# Fitting a helical minibinder to a rhodanese-like domain

A site made largely of loops poses a mixed chemical problem: a binder must cover exposed nonpolar side chains while leaving nearby polar groups with a partner or with water. On this rhodanese-like domain protein from Anoxybacillus, proline-rich loops lay beside short helices bearing tyrosines and polar residues.

Target sequence: MELLLALVVSTIIYELYIRYVPVCGVSMISKTQLPNIKHAAVIDLREYNEATALPVPTAIPLPLSYIKRNYHQIPYKEVILITSDAITTNLGVRKLKRYGFQIKGVCCLEINPTIKTA

Starting binder, a minibinder of 93 residues: SWKEERRREIKEKLEILKEMFAIWKELVEKAKKASGEERRKLEIAANEAGEAFGLFHKQVANEAHQAGEEDLLQELISLFFKLNALMLEFLNQ

Co-folded model of the target and the binder:
């Protein structure tokens, strides 16, 4: 029983780590910089409803859950990721690096920004 | 059934997306053969067609995902990858 408890606790700690600890060396880029980027695939990791609500028309829609089945179709090893928040960013960066991709940048588009408009 | 009708509607939209892809591809092929102002006009038209494809594709993909139509969603994903690969090839000439 002690071994099983240790495995459960370790799994919980790991799950928290991959979500909340930022990956070092990842550049944040703005939405306006996306058209100027060449030799990289732009991958939209947001859920389909989020991608529809604030579209990036040229980005390939590939939510986190569909990466394993489809990463072979990504035409470049250098990618730019569109994400919805820090958790999606951290999970997405880790997952794509695990499949051998270089993360050239991340564009985080939060649907509920704290930025007020006049 | 309502599920079969919903699947049929998604399939129809997928066929529209295939036609939009073909129109986009034709514009790109014409642009490759053109020069000067004609090429610029064709490149603008191709960009507009590609953006229209991307916007409609996102809507249809969302509908397929919500309906649990995983085989149609996979087909939609593969179609976008095919267009994206050709677009990058054209832009990186």
């Amino acid at each position: 029983m002690e071994l099983l408890l240790a495995l459960v606790v370790s799994t919980i700690i790991y799950e928290l780590y991959i979500r909340y600890v930022p990956v070092c060396g990842v550049s944040m880029i703005s939405k306006t910089q996306l058209p100027n980027i060449k030799h990289a695939a732009v991958i939209d990791l947001r859920e389909y409803n989020e991608a529809t609500a604030l579209p990036v028309p040229t980005a390939i829609p590939l939510p986190l859950s569909y990466i394993k089945r489809n990463y072979h179709q990504i035409p470049y090893k250098e990618v730019i990721l569109i994400t919805s928040d820090a958790i999606t960013t951290n999970l997405g960066v880790r997952k794509l690096k695990r499949y051998g991709f270089q993360i050239k940048g991340v564009c985080c588009l939060e649907i509920n920004p704290t930025i007020k408009t006049a | 059934s309502w599920k079969e009708e919903r699947r049929r509607e998604i399939k129809e939209k997928l066929e529209i997306l295939k036609e939009m892809f073909a129109i986009w591809k034709e514009l790109v092929e014409k642009a490759k053969k053109a020069s000067g102002e004609e090429r610029r006009k064709l490149e603008i038209a191709a960009n507009e067609a590609g953006e229209a494809f991307g916007l409609f594709h996102k809507q249809v993909a969302n509908e397929a995902h919500q309906a649990g139509e995983e085989d149609l969603l996979q087909e939609l994903i593969s179609l976008f990858f095919k267009l994206n690969a050709l677009m990058l090839e054209f832009l990186n000439q």

All structures and binding changes described here were computed, and none was checked by experiment. The binder met the target through helix 2, from E51 to H65, and helix 3, from E70 to N92. Each design was built on and compared with the template, meaning the best sequence up to that point.

## Helix 3 and the neighboring face of helix 2

For E51L+F80W+F81L+N84G, the predicted verdict was strongly destabilizing for binding. Binder E51 had rested against target P57, while F80, F81 and N84 converged on target I60. The variant could not be placed reliably on the target, so its contacts were unknown. Reshaping three neighbors at once may have spoiled the fit, but no single substitution could be blamed.

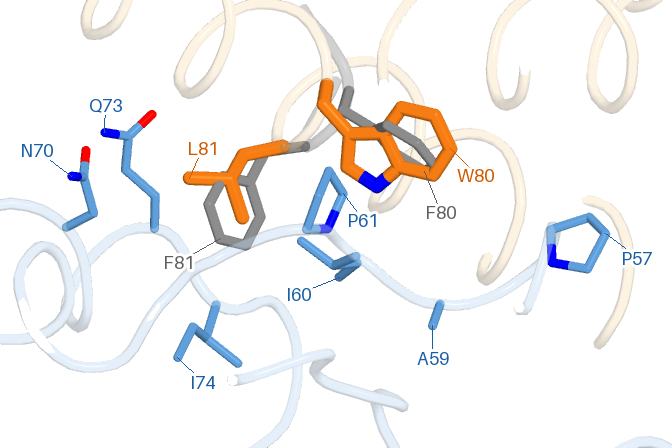
F80W and F81L near target I60, P61 and I74, with old side chains in gray, new ones in orange and target residues in blue. Each close-up shows one of several predicted models, with close polar atoms joined by dashes; the text counts only contacts that most of the models share.

Binding was next examined for E70A, and the computed result was a loss relative to the template. The glutamate had lain against target Y66 and hydrogen-bonded to it, whereas alanine made no lasting contact. Binder K58 picked up target A51, but trimming a long polar side chain to a methyl group apparently cost more.

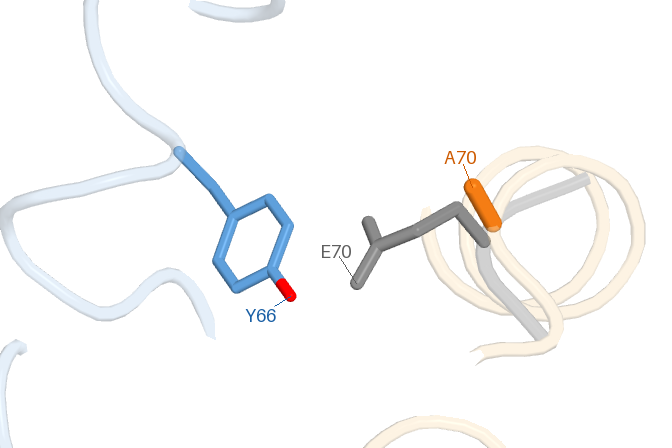
E70A beside target Y66.

The H57F+N62K+F80H+N84L change seemed, in the model, to hurt badly. On the binder, F57 kept contact with target P61, K62 shifted from target Y48 to N49, and L84 reached target P75. H80 retained only target I60 from the T58–P61 stretch that phenylalanine had covered, and binder K58 lost its hydrogen bond to the target A59 backbone. A looser hold on this loop was one plausible cause.

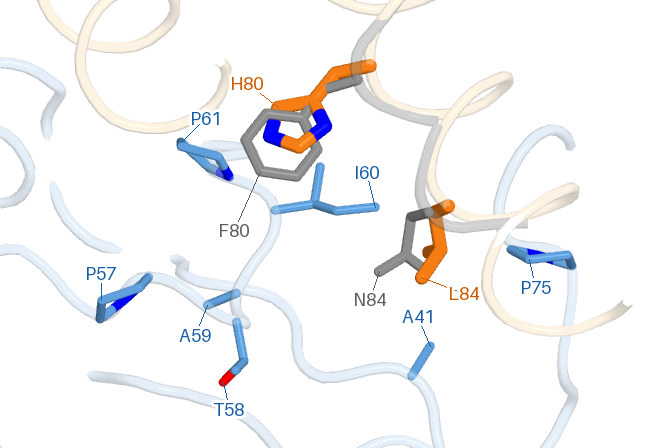
F80H and N84L near target T58, A59, I60, P61 and P75.

With Q74H, the binder was predicted to bind the target much less readily. Glutamine had hydrogen-bonded to target R69 and N70; histidine only grazed them and target Q73. Binder E70 also stopped packing against target Y66. The imidazole may have fitted poorly here, although the contacts did not establish why the penalty was so large.

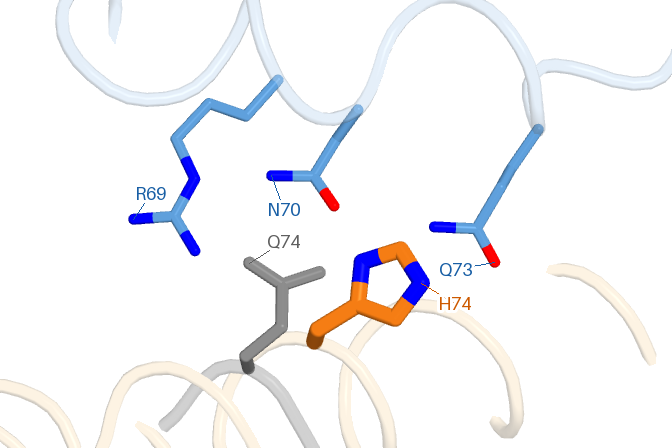
Q74H facing target R69, N70 and Q73.

Binding-wise, L55I+S78A+F80W+N92Y was predicted to be severely impaired. The original residues had spanned the site: L55 on target P55 and P57, S78 bonded to target Q73, F80 over the target T58–P61 loop, and N92 bonded to target Y76. No trustworthy bound arrangement emerged. Both designs containing F80W had behaved this way, but it was never tested alone.

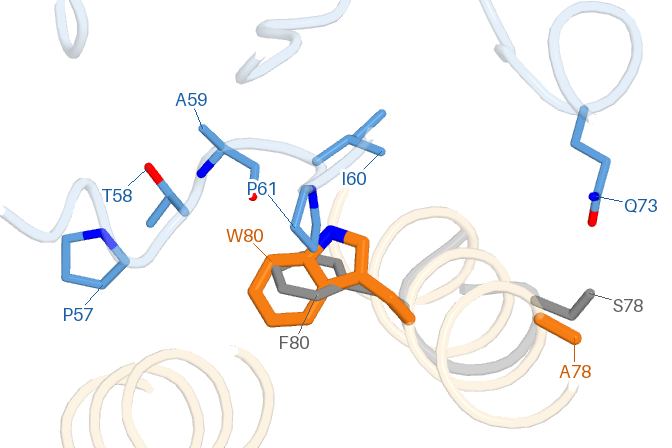
F80W and S78A near the target P57–P61 loop and Q73.

## The central loop and the patches beside it

For K58Y, the computed verdict was stabilizing for binding. Lysine had touched target P55 and hydrogen-bonded to the backbone of target V56 and A59. Tyrosine gave up the A59 bond, kept the V56 bond and its own backbone's bond to target T52, and added one to target D44. It packed among target D44, A51, P55, V56 and P61, while binder N62 gained contact with target T52. A ring with a polar tip seemed well suited to a nonpolar recess containing a carboxylate. This design became the template.

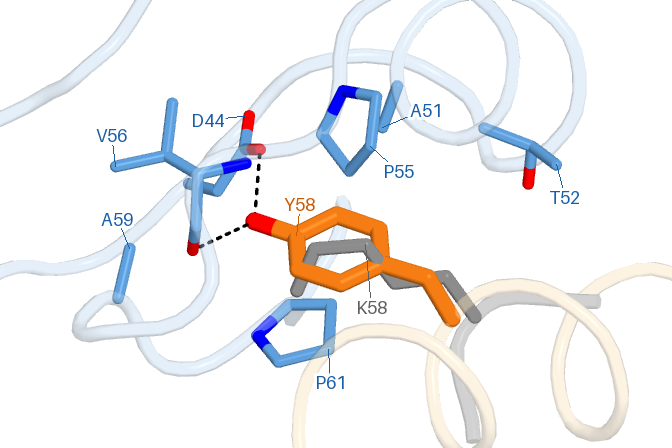
K58Y among target D44, A51, T52, P55, V56 and P61.

When L73A was examined, the prediction was a large loss relative to the template. Leucine had packed against target Y48 and Y66, but alanine scarcely reached Y66. Binder I77 gained contact with that tyrosine, while binder N62 and F81 lost target T52 and L62, respectively. The two target rings probably needed a sizeable nonpolar partner.

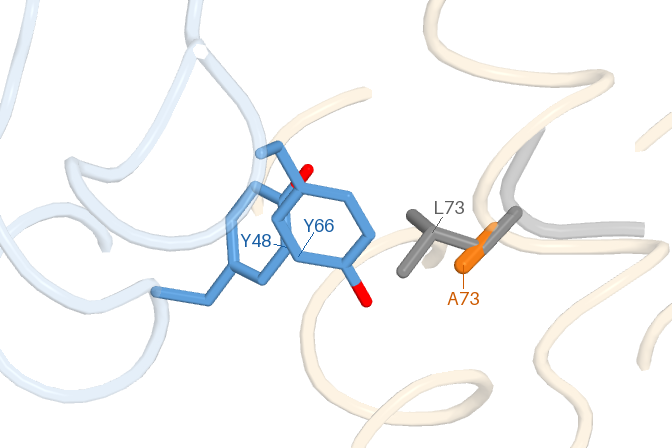
L73A next to target Y48 and Y66.

The F81Y change seemed to hurt predicted binding greatly. Tyrosine still lay against target I60, Q73, I74 and P75, but lost target L62. It hydrogen-bonded to the backbone of target N70, while binder Q74 lost its bond to that residue. Despite new contacts from binder N84 and A85, the hydroxyl appeared costly in this largely hydrophobic pocket, perhaps through crowding or loss of hydration.

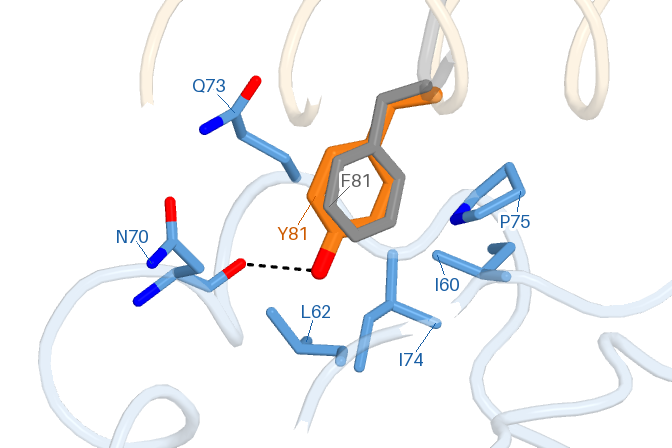
F81Y among target I60, L62, N70, Q73, I74 and P75.

Carrying E70D, the binder was expected to bind the target about as before. The shorter acid exchanged its contacts with target Y66 for a salt bridge to target R69. The two arrangements seemed to be of similar worth, and the template kept glutamate.

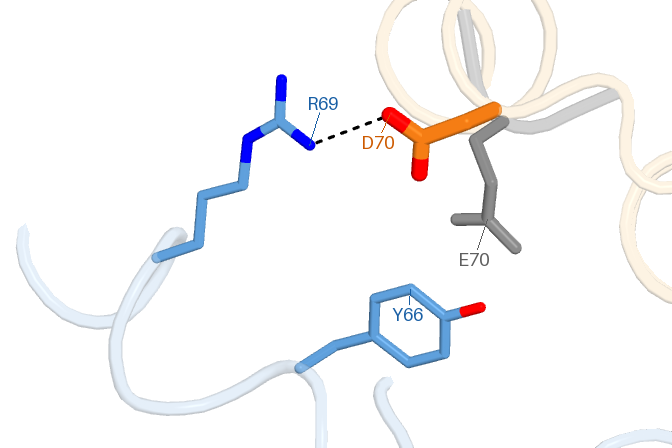
E70D near target Y66 and R69.

In modelled binding, the F80R variant was improved. Phenylalanine had packed against target A59, I60 and P61. Arginine preserved the I60 and P61 packing and hydrogen-bonded to the backbone of target P57 and A59. Its aliphatic stem could cover the loop while its guanidinium met carbonyl oxygens, which a phenyl ring cannot satisfy. Elsewhere, binder N92 gained a bond to the target K38 backbone and F81 lost target P75. F80R joined K58Y in the template.

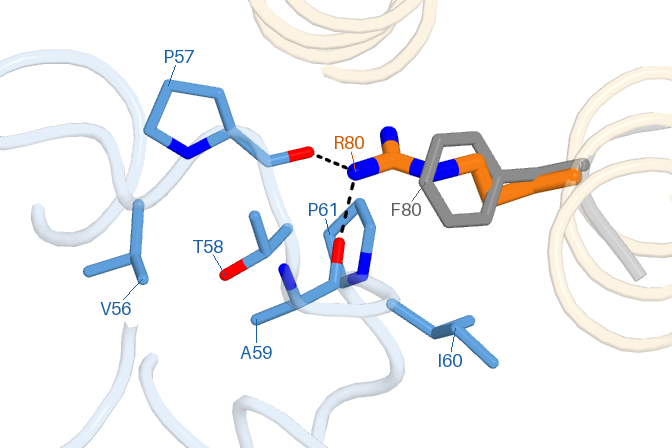
F80R along target P57, A59, I60 and P61.

The predicted verdict on Y58F+S78Y+F81M+A85Q was destabilizing for binding. Binder F58 kept much of the packing but lost the hydrogen bonds to target D44 and V56. Y78 only brushed target Q73, to which serine had bonded; M81 lost target L62; and Q85 reached target P75. Binder Q74 also lost its hydrogen bonds. The result was consistent with a useful hydroxyl at position 58, without isolating its contribution.

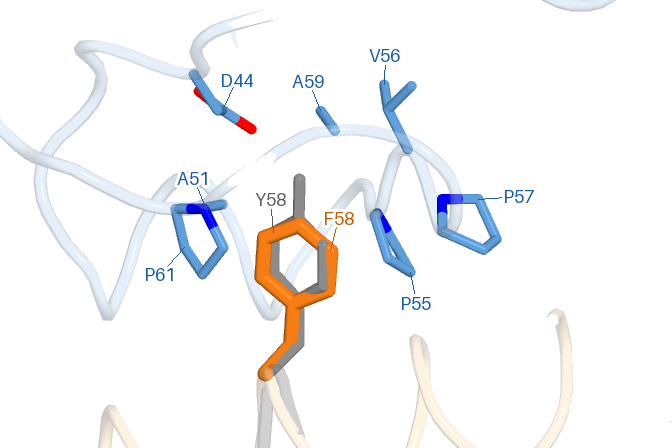
Y58F near target D44, A51, P55, V56 and P61.

## The rim and the outer turns of the helices

For E89D, the computed result was parity with the template. Glutamate had made only glancing contact with target Y76, and aspartate had no consistent partner. Shortening so peripheral a side chain probably removed little, and the substitution was not kept.

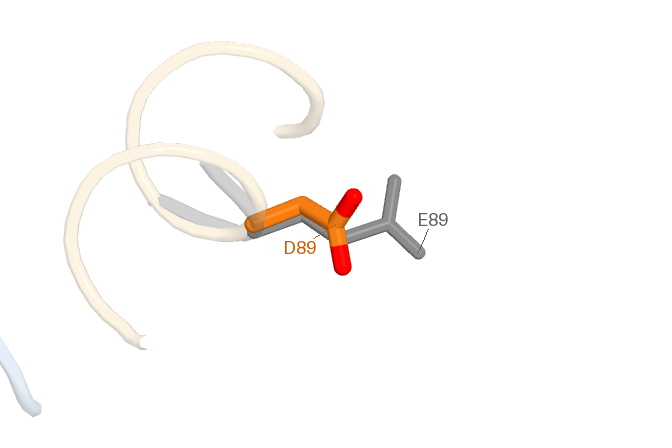
E89D, with no target residue close enough to be drawn.

The L55Y change seemed to do essentially nothing to predicted binding. Tyrosine covered target P55 and P57 just as leucine had, while binder Q74 lost its bond to target R69. The prolines appeared to accept either an aliphatic or an aromatic partner. Leucine stayed.

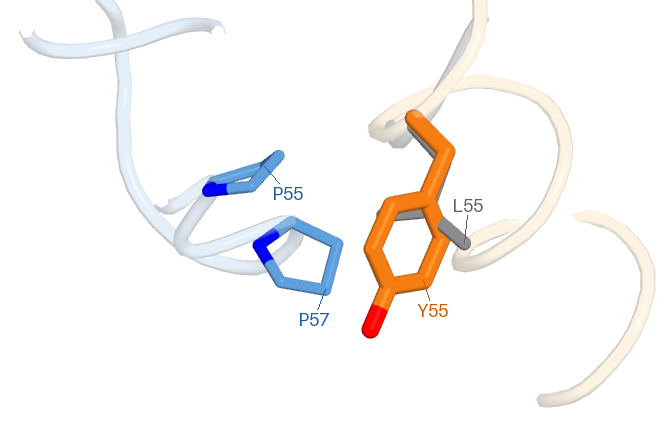
L55Y against target P55 and P57.

With H65A+F81I+L83F+L91K, the binder was predicted to bind the target more readily. Binder A65 kept target Y48 but gave up histidine's contacts with target Y66. I81 held target I60, Q73 and I74 without L62, and position 83 still had no regular target partner. K91 hydrogen-bonded to the backbone of target P35, where leucine had merely skimmed target K38. Binder I77, M87 and L88 gained packing on target Y66, T58 and A41, respectively, though bonds to target R69 and Y76 were lost. The helices may have settled more favorably, but credit could not be divided. All four substitutions entered the template.

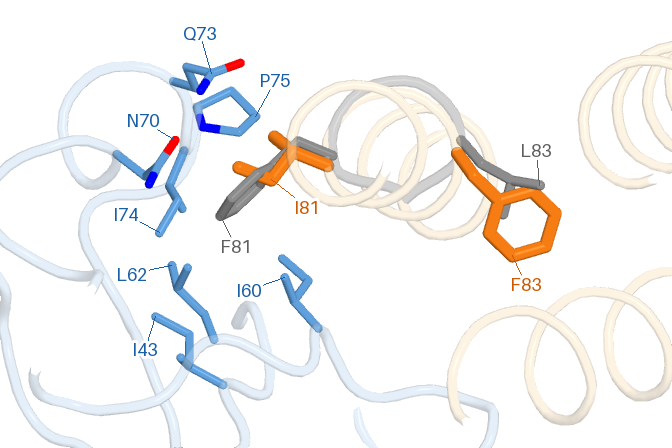
F81I and L83F, with target I60, L62, Q73 and I74.

As for binding, Q74W was computed to be about unchanged. Tryptophan lost the hydrogen bond to target N70 and lay against target Y66 and R69, while binder E70 and I77 lost contact with that tyrosine. New packing may have offset what was displaced. The template retained glutamine.

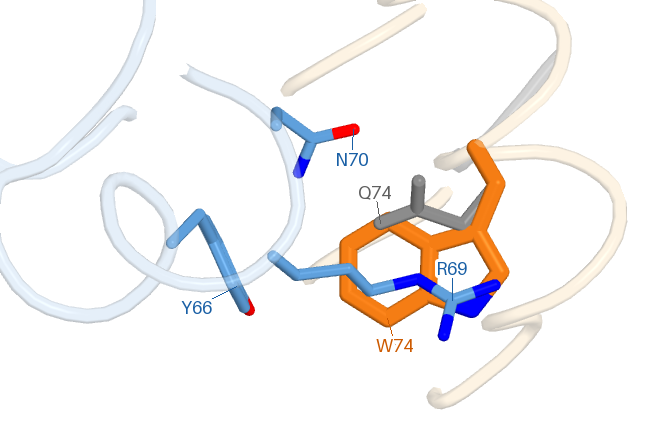
Q74W beside target Y66, R69 and N70.

For Q59K+E70K+Q74M+K91E, the modelled verdict was neutral for binding, and nothing was carried forward. Binder position 59 remained at the fringe of target T52. K70 let go of target Y66, which M74 now touched; E91 lost the bond to target P35; and binder L88 and N92 lost target K38. The contacts did not explain this tolerance, but it suggested that neither an acid at 70 nor lysine at 91 was indispensable in this background.

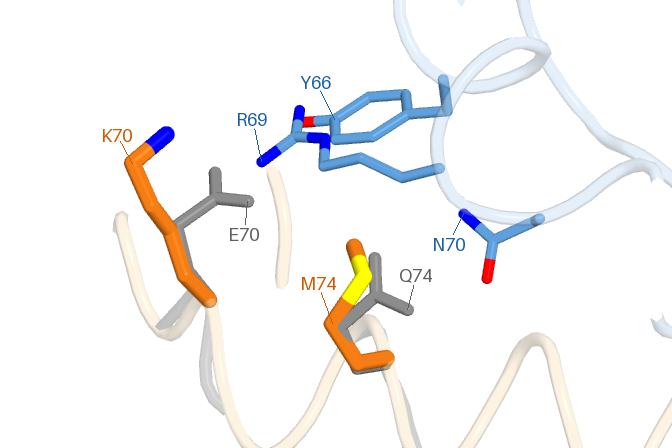
Q74M and E70K near target Y66, R69 and N70.

Binding was examined for Q59G+Q74H+R80E+L88T, and the computed result was a steep loss against the template. Binder E80 still packed on target I60 and P61 but lost the backbone hydrogen bonds, as expected for a carboxylate facing carbonyls. T88 kept target Y76 but lost K38 and A41. H74 bonded to target N70, and G59 stayed marginal, though glycine can weaken a helix. R80E was a plausible contributor, but Q74H had already been damaging alone.

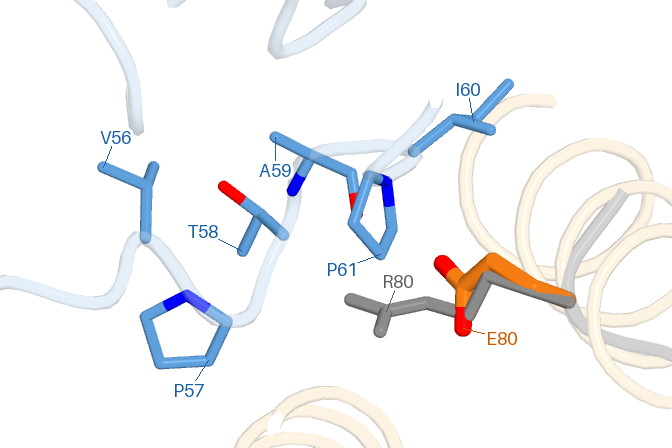
R80E along target P57, A59, I60 and P61.

The Q74S change seemed to make little difference to predicted binding and was not adopted. Serine lost the contacts with target R69 and N70, and binder E70 no longer packed on target Y66. Glutamine's contacts thus appeared dispensable here, so the earlier histidine penalty more likely reflected that particular side chain or the earlier template.

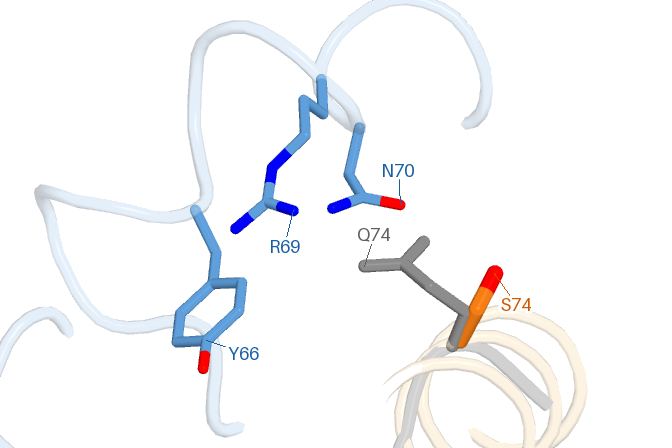
Q74S near target Y66, R69 and N70.

Bearing E51D, the binder was predicted to bind the target much as before. Aspartate rested against target P57 as glutamate had, suggesting that the extra methylene mattered little. The template kept glutamate.

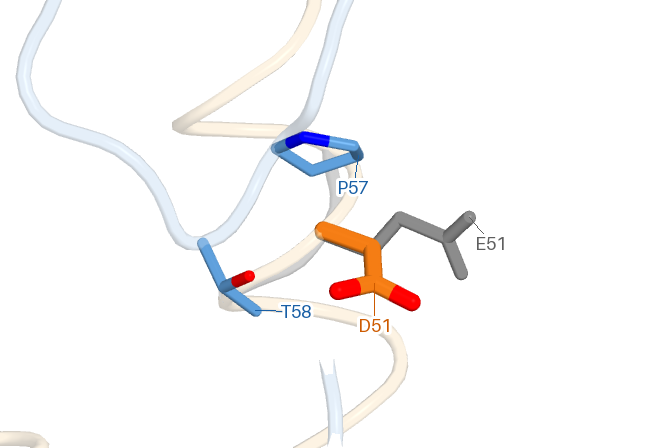
E51D beside target P57 and T58.

## The interface as a whole

The best design carried K58Y+H65A+F80R+F81I+L83F+L91K. Its interface was modelled with confidence, and its predicted binding was far better than that of the starting binder.

Final sequence: SWKEERRREIKEKLEILKEMFAIWKELVEKAKKASGEERRKLEIAANEAGEAFGLFHYQVANEAAQAGEEDLLQELISLRIKFNALMLEFKNQ

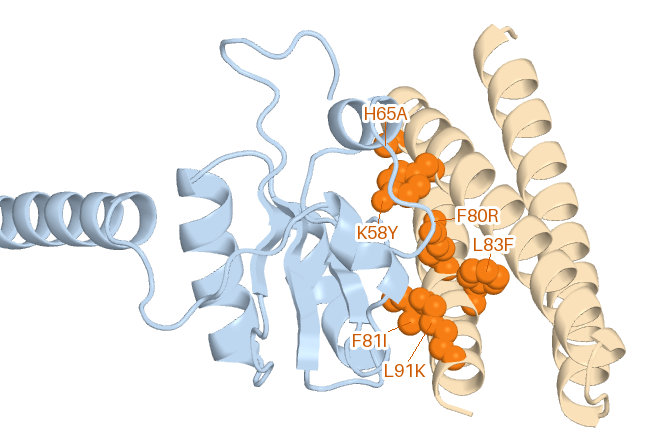
The final complex, with the target in pale blue, the binder in pale orange and side chains that differ from the start as orange spheres.

The predictions favored side chains that combined packing with hydrogen bonding around the target's central loop. Tyrosine at binder position 58 reached target D44 while lying among A51, P55, V56 and P61. Arginine at 80 covered target I60 and P61 while bonding to the backbone of P57 and A59. Each was a gain on its own.

On either side, the models favored nonpolar contact: leucine at binder 73 against target Y48 and Y66, and phenylalanine or isoleucine at 81 against target I60 and I74, although isoleucine succeeded only in combination. Binder positions 51, 55 and 89 tolerated the replacements tried, and 74 accepted both serine and tryptophan.

The clearest things to avoid, according to the predictions, were alanine at binder 73, tyrosine at 81 and histidine at 74, with a smaller penalty for alanine at 70. Tryptophan, histidine or glutamate at 80 and phenylalanine at 58 were also suspect, but appeared only alongside other substitutions.